Q: A lone tryptophan sits beside a tyrosine in the largely helical site on this target, a Fis family transcriptional regulator from Burkholderia. The binder is a nanobody.

The target sequence is: MKPRKIVARSKFDLLPLPAADRDRISLECHLALCTLQAGQGDRHTLVGLTHALVAAYFLLEAGVEDGPESRDTFTAAQEAINQCDSGAIVDGRCAPATATSTAAIGGLLALYDRQLRRAPRSTVAQVVGQVDAYWRKSGGATSEGESRAARAGA

The starting nanobody is: EVQLVESGGGLVQAGGSLRLFCAASGFDDSFYSMAWLRQAPGKRREWVAYINFIGYTKYADSVRDRFTISRDNAKNTVSLQMNSLKPEDTAIYFCAAVYDNPFLTVPREEEYDHWGQGTQVTVSS

Computed backbone of the complex, before any changes:
Amino acid sequence: MKPRKIVARSKFDLLPLPAADRDRISLECHLALCTLQAGQGDRHTLVGLTHALVAAYFLLEAGVEDGPESRDTFTAAQEAINQCDSGAIVDGRCAPATATSTAAIGGLLALYDRQLRRAPRSTVAQVVGQVDAYWRKSGGATSEGESRAARAGA
Amino acid sequence: EVQLVESGGGLVQAGGSLRLFCAASGFDDSFYSMAWLRQAPGKRREWVAYINFIGYTKYADSVRDRFTISRDNAKNTVSLQMNSLKPEDTAIYFCAAVYDNPFLTVPREEEYDHWGQGTQVTVSS
């Protein structure tokens, strides 16, 4: 495993993402959760939430908001996403999130929001590259099949 | 080169316990998933337990509540604590690894990229 090291190239690399970018990411993620609650979620909804889960995990491993209770957040969110994916599918829609699943995914998204407020943008750039590499290595079809391989690397 | 090496197998009486270990080497990172599978004499290999790099676990129904999978990413090891062993748990136990689907579903046997050589567990009556 390569050492996890972030080398800032300028003082701007130490700043978080611009607030507009953080707000857009947060809105997309929380809207996805609301879509699941309403029974309107599909595979794209679950893929988007899984992306957030994996990104938040890599931010945690980079030391952003790392703490003992944070790790339970991830396994609970993973279980919640899997439960929505394994439910009955009608017209391409997954099962609605239960109250328990909503709380679990909501906890993850709250953590991710805090991480993005604190993470240097150089850390976020490295995490984006790690997420992309993970998706390429994992091999299966994405919600869009081949689109994962077309995404920019780090 | 990626290598997986199992240890901890042996002979134990029914009701007893064993702990298996799988040491991984040659991976570039710790973001792979690990599983234990087993093959009883004359039977097909079957999945036993799964753990991904986040720590999410799943178990076959036949071993739930008796077996516990765990991993130590710093040491690149996975273990399987087996309690309340039964004669039907007798098998060769293999550890396996893969970069699996981002939804972290349990991979099918043919999807694992790397395998150990196996360790024998024998549970006597």

How do they meet?

A: Every structure and binding outcome here comes from prediction rather than measurement. With each chain numbered sequentially, not by an antibody scheme, binder Phe53 in CDR2 rests against target Tyr57, Phe58 and Tyr134, while CDR1 and CDR3 add contacts of their own. Each variant carries replacements in the nanobody and is compared with the baseline, the best design so far.

Q: Does F27S+D100T raise, lower or preserve predicted binding?

A: It lowers it. Position 27 in CDR1 has no stable target contact either way. In CDR3, Asp100 grazes target Tyr134 and Ser138, whereas threonine leans on Lys137 and Ser138. Binder Pro102 loses its contact with target Tyr134, which may be the cost.

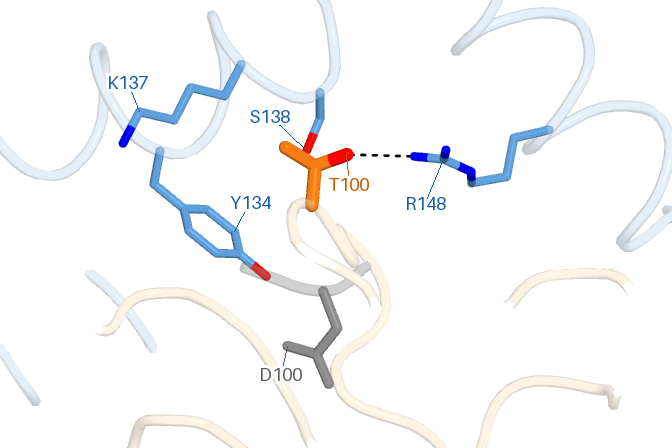
D100T is shown with the old side chain gray, the new one orange, and target Tyr134, Lys137 and Ser138 blue. These views use one predicted model apiece and draw its polar contacts as dashes; the text follows the consensus of the predictions, so the two can differ.

Q: Is D29T+F31W+N101Q modelled as a stronger binder than the baseline, or a weaker one?

A: A far weaker one, with no reliable docking. In the baseline, binder Asp29 forms a salt bridge with target Lys137, binder Phe31 meets target Phe58, and binder Asn101 only skims the surface. Losing the charge or enlarging the ring could each be responsible.

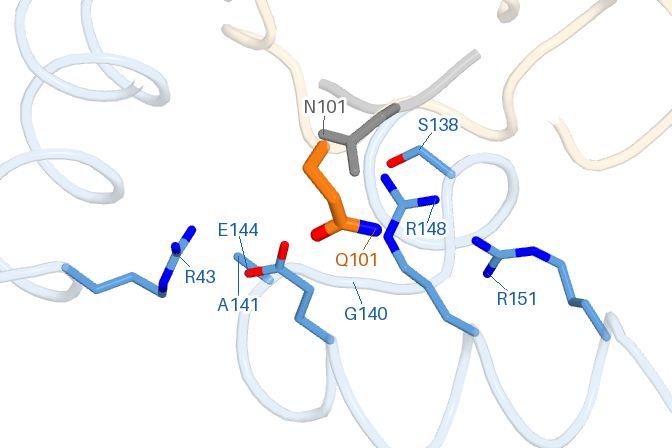
N101Q is shown with target Ser138, Gly140 and Ala141.

Q: Is predicted binding diminished in I54F+D100Q?

A: Yes, diminished. Binder Ile54 touches target Tyr57, and phenylalanine reaches Leu53, Phe74 and Gln78 as well. Binder Gln100 gains a backbone hydrogen bond with target Tyr134. These added contacts do not explain the decline.

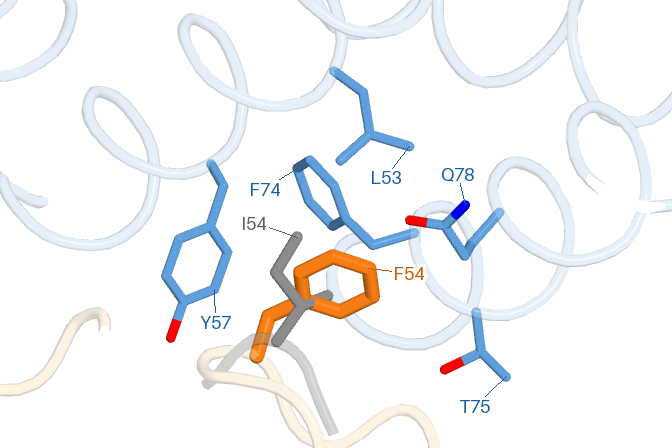
I54F is shown with target Leu53, Tyr57, Phe74 and Gln78.

Q: Is D29M+G55T expected to bind more tightly than the baseline?

A: No, much less tightly, and its placement is uncertain. Methionine cannot keep the salt bridge to target Lys137. Binder Gly55 lies just beside target Thr75, where a branched side chain might crowd the interface or strain CDR2.

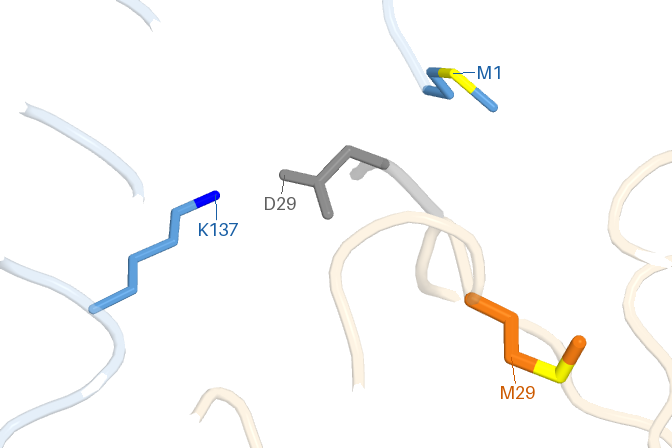
D29M, laid onto the earlier design's pose, is shown with target Met1 and Lys137.

Q: What does Y56H+N101T do to predicted binding?

A: It lowers it sharply, leaving no dependable pose. Binder Tyr56 lies against target Gln78 and Glu79 and hydrogen-bonds to Glu79 and Asn82. The shorter histidine may not span that polar patch, although replacing the lightly engaged binder Asn101 could also matter.

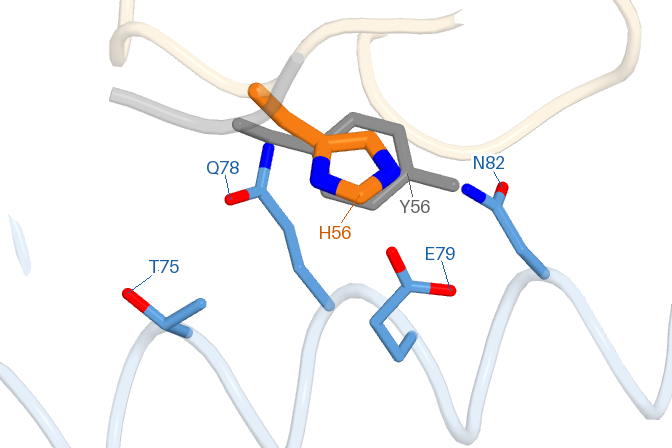
Y56H is shown with target Gln78, Glu79 and Asn82.

Q: Which better describes D100N+L104I in the model, stronger or weaker?

A: Neither; it binds about equivalently. Binder Asn100 gains a backbone hydrogen bond with target Tyr134, while position 104 loses a faint contact with target Asn82. The charge at binder position 100 appears dispensable here. The starting design remains the baseline.

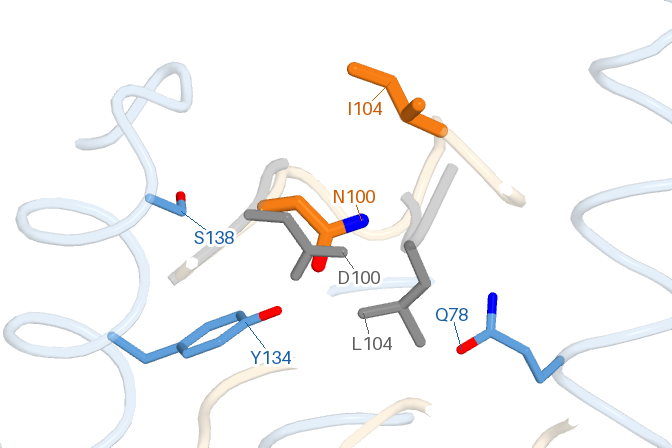
D100N+L104I is shown with target Gln78, Tyr134 and Ser138.

Q: Does S30R+T105G diminish computed binding?

A: No, it enhances it, and this becomes the baseline. Binder Ser30 merely brushes target Met1, but the long, positive arginine forms a salt bridge with target Glu61. Binder Thr105 has no lasting contact, whereas glycine makes a backbone hydrogen bond with target Arg148, and binder Leu104 and Pro107 settle against that same arginine. Glycine's flexibility may let CDR3 come closer, though either replacement could supply the gain.

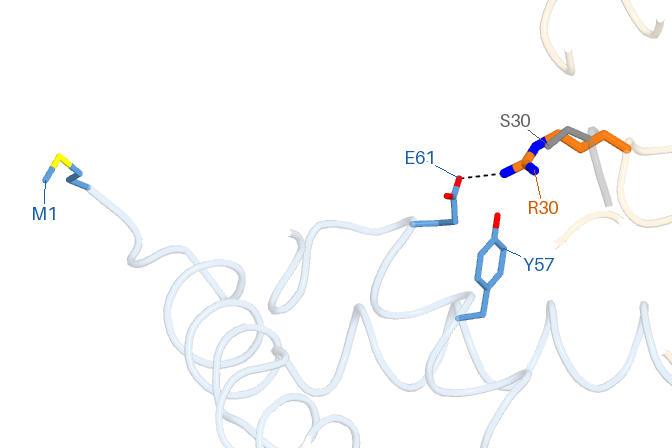
S30R is shown with target Met1, Tyr57 and Glu61.

Q: Does D29S+N101I bind more tightly in the prediction?

A: No, far less tightly. Binder Asn101 contacts the target's tryptophan, Trp135, and isoleucine adds Tyr134 and Ser138, along with backbone hydrogen bonds. But binder Ser29 loses the salt bridge to target Lys137, and binder Pro102 its backbone bond with target Gln78. Those losses may outweigh the extra packing.

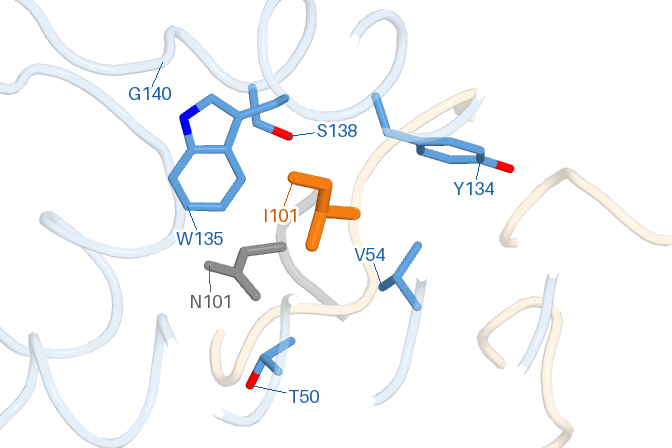
N101I is shown with target Tyr134, Trp135 and Ser138.

Q: Does D100P+P102A raise, lower or preserve modelled binding?

A: It roughly preserves it, so the baseline stays. Binder Pro100 gives up aspartate's salt bridge to target Arg148, but binder Asp113 forms one instead. At binder position 102, alanine trades target Val54, Tyr134 and Gln78 for Val47 and Trp135. The exchanges seem to balance.

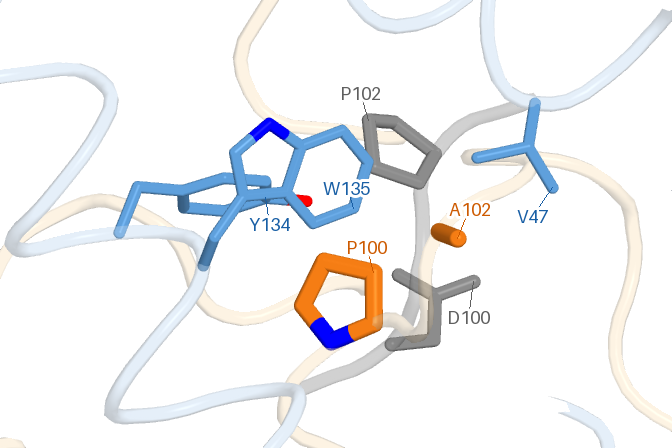
D100P+P102A is shown with target Val47, Tyr134 and Trp135, the old binder laid onto the new pose.

Q: Is I54Y+Y99F+F103Y predicted to be stronger or weaker?

A: Much weaker, with no trustworthy placement. In the baseline, binder Ile54 meets target Tyr57 and Phe74, binder Tyr99 meets target Lys137, and binder Phe103 meets target Thr50 and Ile81. Both aromatic replacements at 54 accompany declines, suggesting limited room, but neither is tested alone.

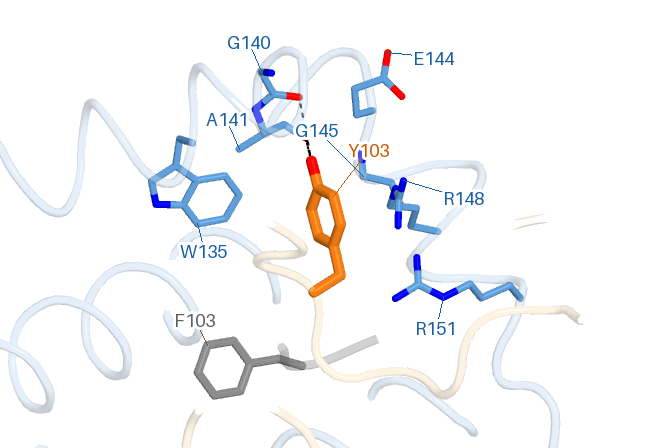
F103Y is shown with target Trp135, Glu144 and Arg148.

Q: Is expected binding diminished in D100T+N101G?

A: Yes, diminished. Binder Thr100 lacks the salt bridge to target Arg148, and binder Gly101 swaps contact with target Trp135 for a backbone bond with Tyr134. The pose shifts, and hydrogen bonds to target Gln78 disappear. A side chain at 101 may help seat CDR3.

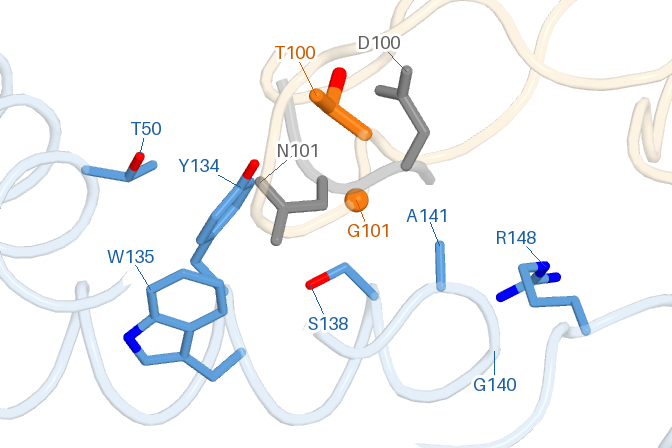
D100T+N101G is shown with target Tyr134, Trp135, Ser138 and Arg148.

Q: Is N101I+F103V+E111D computed to bind more tightly?

A: Yes, more tightly, and all three carry forward. Binder Ile101 keeps target Trp135 and adds Ser138, plausibly suiting the indole ring better than a polar amide does. Binder Val103 retains target Thr50 and Ile81. In CDR3, Asp111 exchanges glutamate's salt bridges to target Arg148 and Arg151 for a backbone bond with Arg148. No replacement earns sole credit, but N101I's presence here points to D29S as the likelier problem in their earlier pairing.

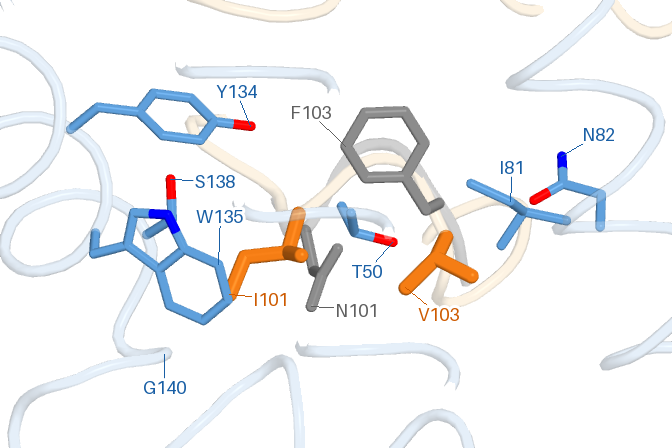
N101I+F103V is shown with target Thr50, Ile81, Trp135 and Ser138.

Q: How does D100S+P102R affect predicted binding?

A: It lowers it greatly. Binder Ser100 keeps the backbone bond with target Tyr134. Binder Pro102, however, nestles among target Thr50, Val54 and Tyr134, while arginine only grazes Gln78 and Asn82. A long, charged side chain probably fits this largely nonpolar spot poorly.

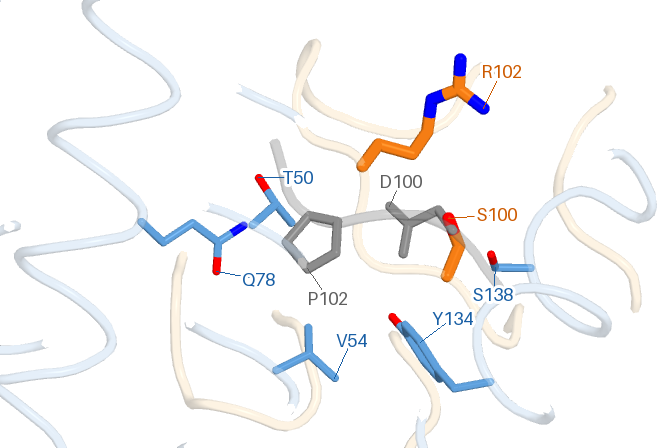
D100S+P102R is shown with target Thr50, Val54, Gln78 and Tyr134.

Q: Which describes I101L+V103Y in the model, a stronger binder or a weaker one?

A: A stronger one, and it becomes the baseline. Binder Leu101 keeps target Trp135 and Ser138 and adds Tyr134 and Ala149. Binder Tyr103 leaves target Ile81, spreads over Arg43, Val47 and Thr50, and makes a backbone bond with Asn82. Leucine's different branching and tyrosine's broad ring may fill the site better together. Elsewhere, binder Arg30 gains a hydrogen bond to target Tyr57, and binder Lys58 a salt bridge to target Glu79.

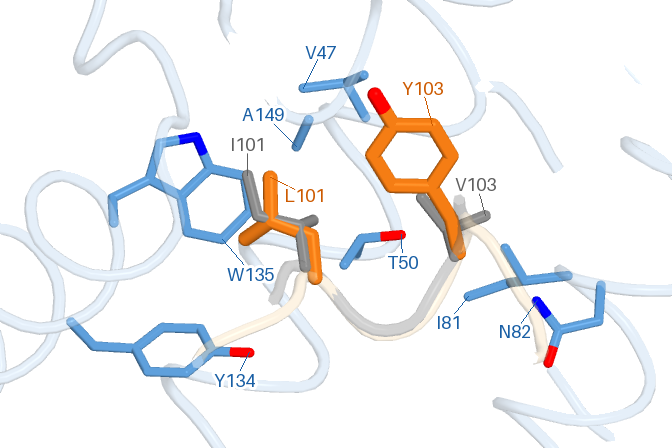
I101L+V103Y is shown with target Val47, Thr50, Asn82, Tyr134 and Trp135.

Q: Is modelled binding diminished in Y56D+Y103H?

A: Yes, severely, and no convincing complex emerges. Aspartate removes the binder ring lying along target Thr75, Gln78 and Glu79, and its charge might repel that glutamate. Histidine also offers less surface than tyrosine to target Arg43, Val47 and Thr50.

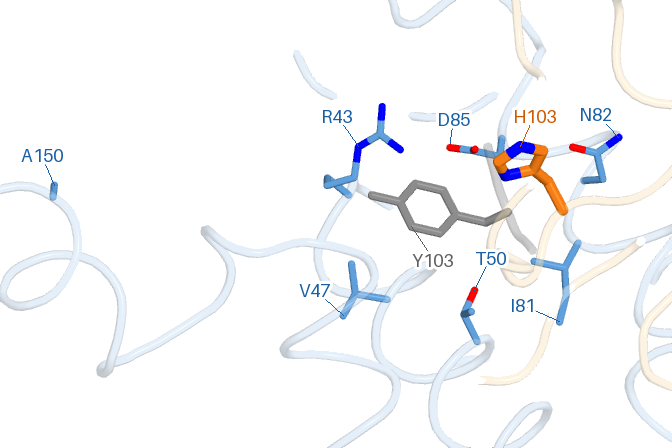
Y103H is shown with target Arg43, Val47, Thr50 and Asn82.

Q: Is R30G+Y99R+Y103F expected to bind more tightly?

A: No, far less tightly. Binder Gly30 loses the bonds to target Tyr57 and Glu61. Binder Arg99 replaces tyrosine's packing against target Lys137 and Ser138 with backbone hydrogen bonds, bringing positive charge near Lys137 and Arg148. Binder Phe103 keeps target Val47 and Thr50 and gains Trp135, but drops Arg43 and Asn82. All three may contribute.

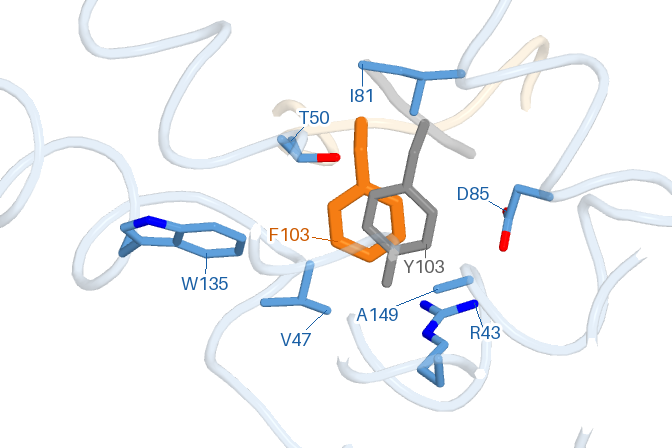
Y103F is shown with target Arg43, Val47, Thr50 and Trp135.

Q: Does R30G+L101G+Y103F raise, lower or preserve computed binding?

A: It lowers it steeply. The salt bridge to target Glu61 goes again, and binder Gly101 offers only backbone bonds where leucine covers target Tyr134 and Trp135. The pose shifts, leaving binder Phe103 against target Gly145. Backbone bonds seem a poor substitute for the missing side chains.

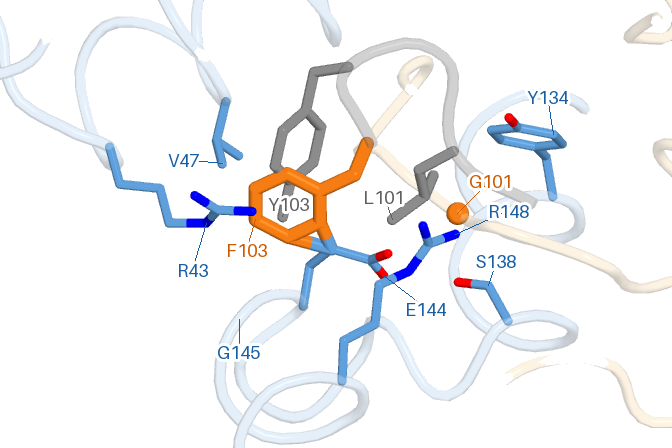
L101G+Y103F is shown with target Tyr134, Ser138 and Gly145.

Q: Is R30M+Y99N a stronger or a weaker binder in the prediction?

A: A much weaker one. Binder Met30 is long but uncharged, and holds neither target Tyr57 nor Glu61. Binder Asn99 scarcely reaches target Lys137, where tyrosine lies against it. Several CDR2 contacts also vanish, suggesting that the disturbance spreads.

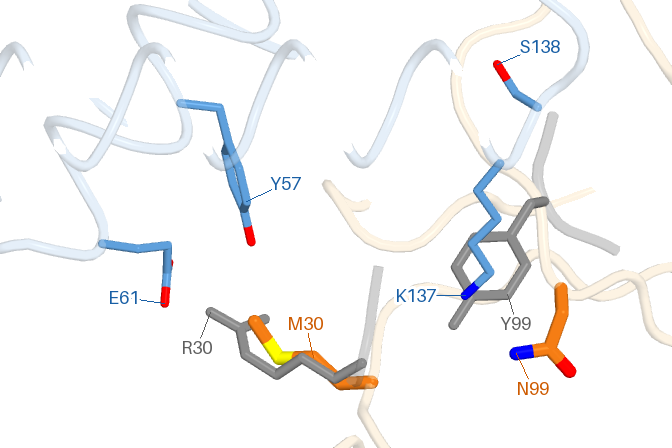
R30M+Y99N is shown with target Tyr57, Glu61, Lys137 and Ser138.

Q: Which design comes out best overall?

A: The one carrying S30R+N101L+F103Y+T105G+E111D relative to the start. It is predicted to bind far better than the starting nanobody, with a confidently modelled interface.

Its sequence is: EVQLVESGGGLVQAGGSLRLFCAASGFDDRFYSMAWLRQAPGKRREWVAYINFIGYTKYADSVRDRFTISRDNAKNTVSLQMNSLKPEDTAIYFCAAVYDLPYLGVPREEDYDHWGQGTQVTVSS

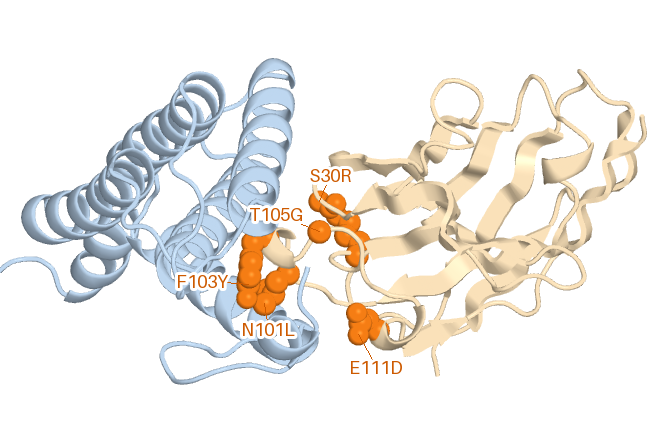
The whole final complex is shown with the target pale blue, the binder pale orange, and side chains that differ from the start as orange spheres.

Q: What does this target want from a binder?

A: The predictions favor a nonpolar and aromatic core bordered by matched charges, though each position's role is inferred from combined replacements. In CDR3, they favor an aliphatic side chain such as Leu101 against target Tyr134 and Trp135, a compact residue such as Pro102 by target Val54, and Tyr103 across target Arg43, Val47 and Thr50. Binder Tyr99 belongs against target Lys137, and Gly105 may give the loop useful freedom.

In CDR2, they favor keeping Phe53 and Ile54 around target Tyr57, with Tyr56 bonding to target Glu79 and Asn82. In CDR1, they favor acidic Asp29 facing target Lys137, basic Arg30 facing target Glu61, and Phe31 on target Phe58.

They disfavor variants that remove those CDR1 charges, replace binder Tyr56 or Tyr99, put an aromatic ring at 54, strip 101 to glycine, or place arginine at 102. Extra contacts elsewhere do not reliably make up for such changes.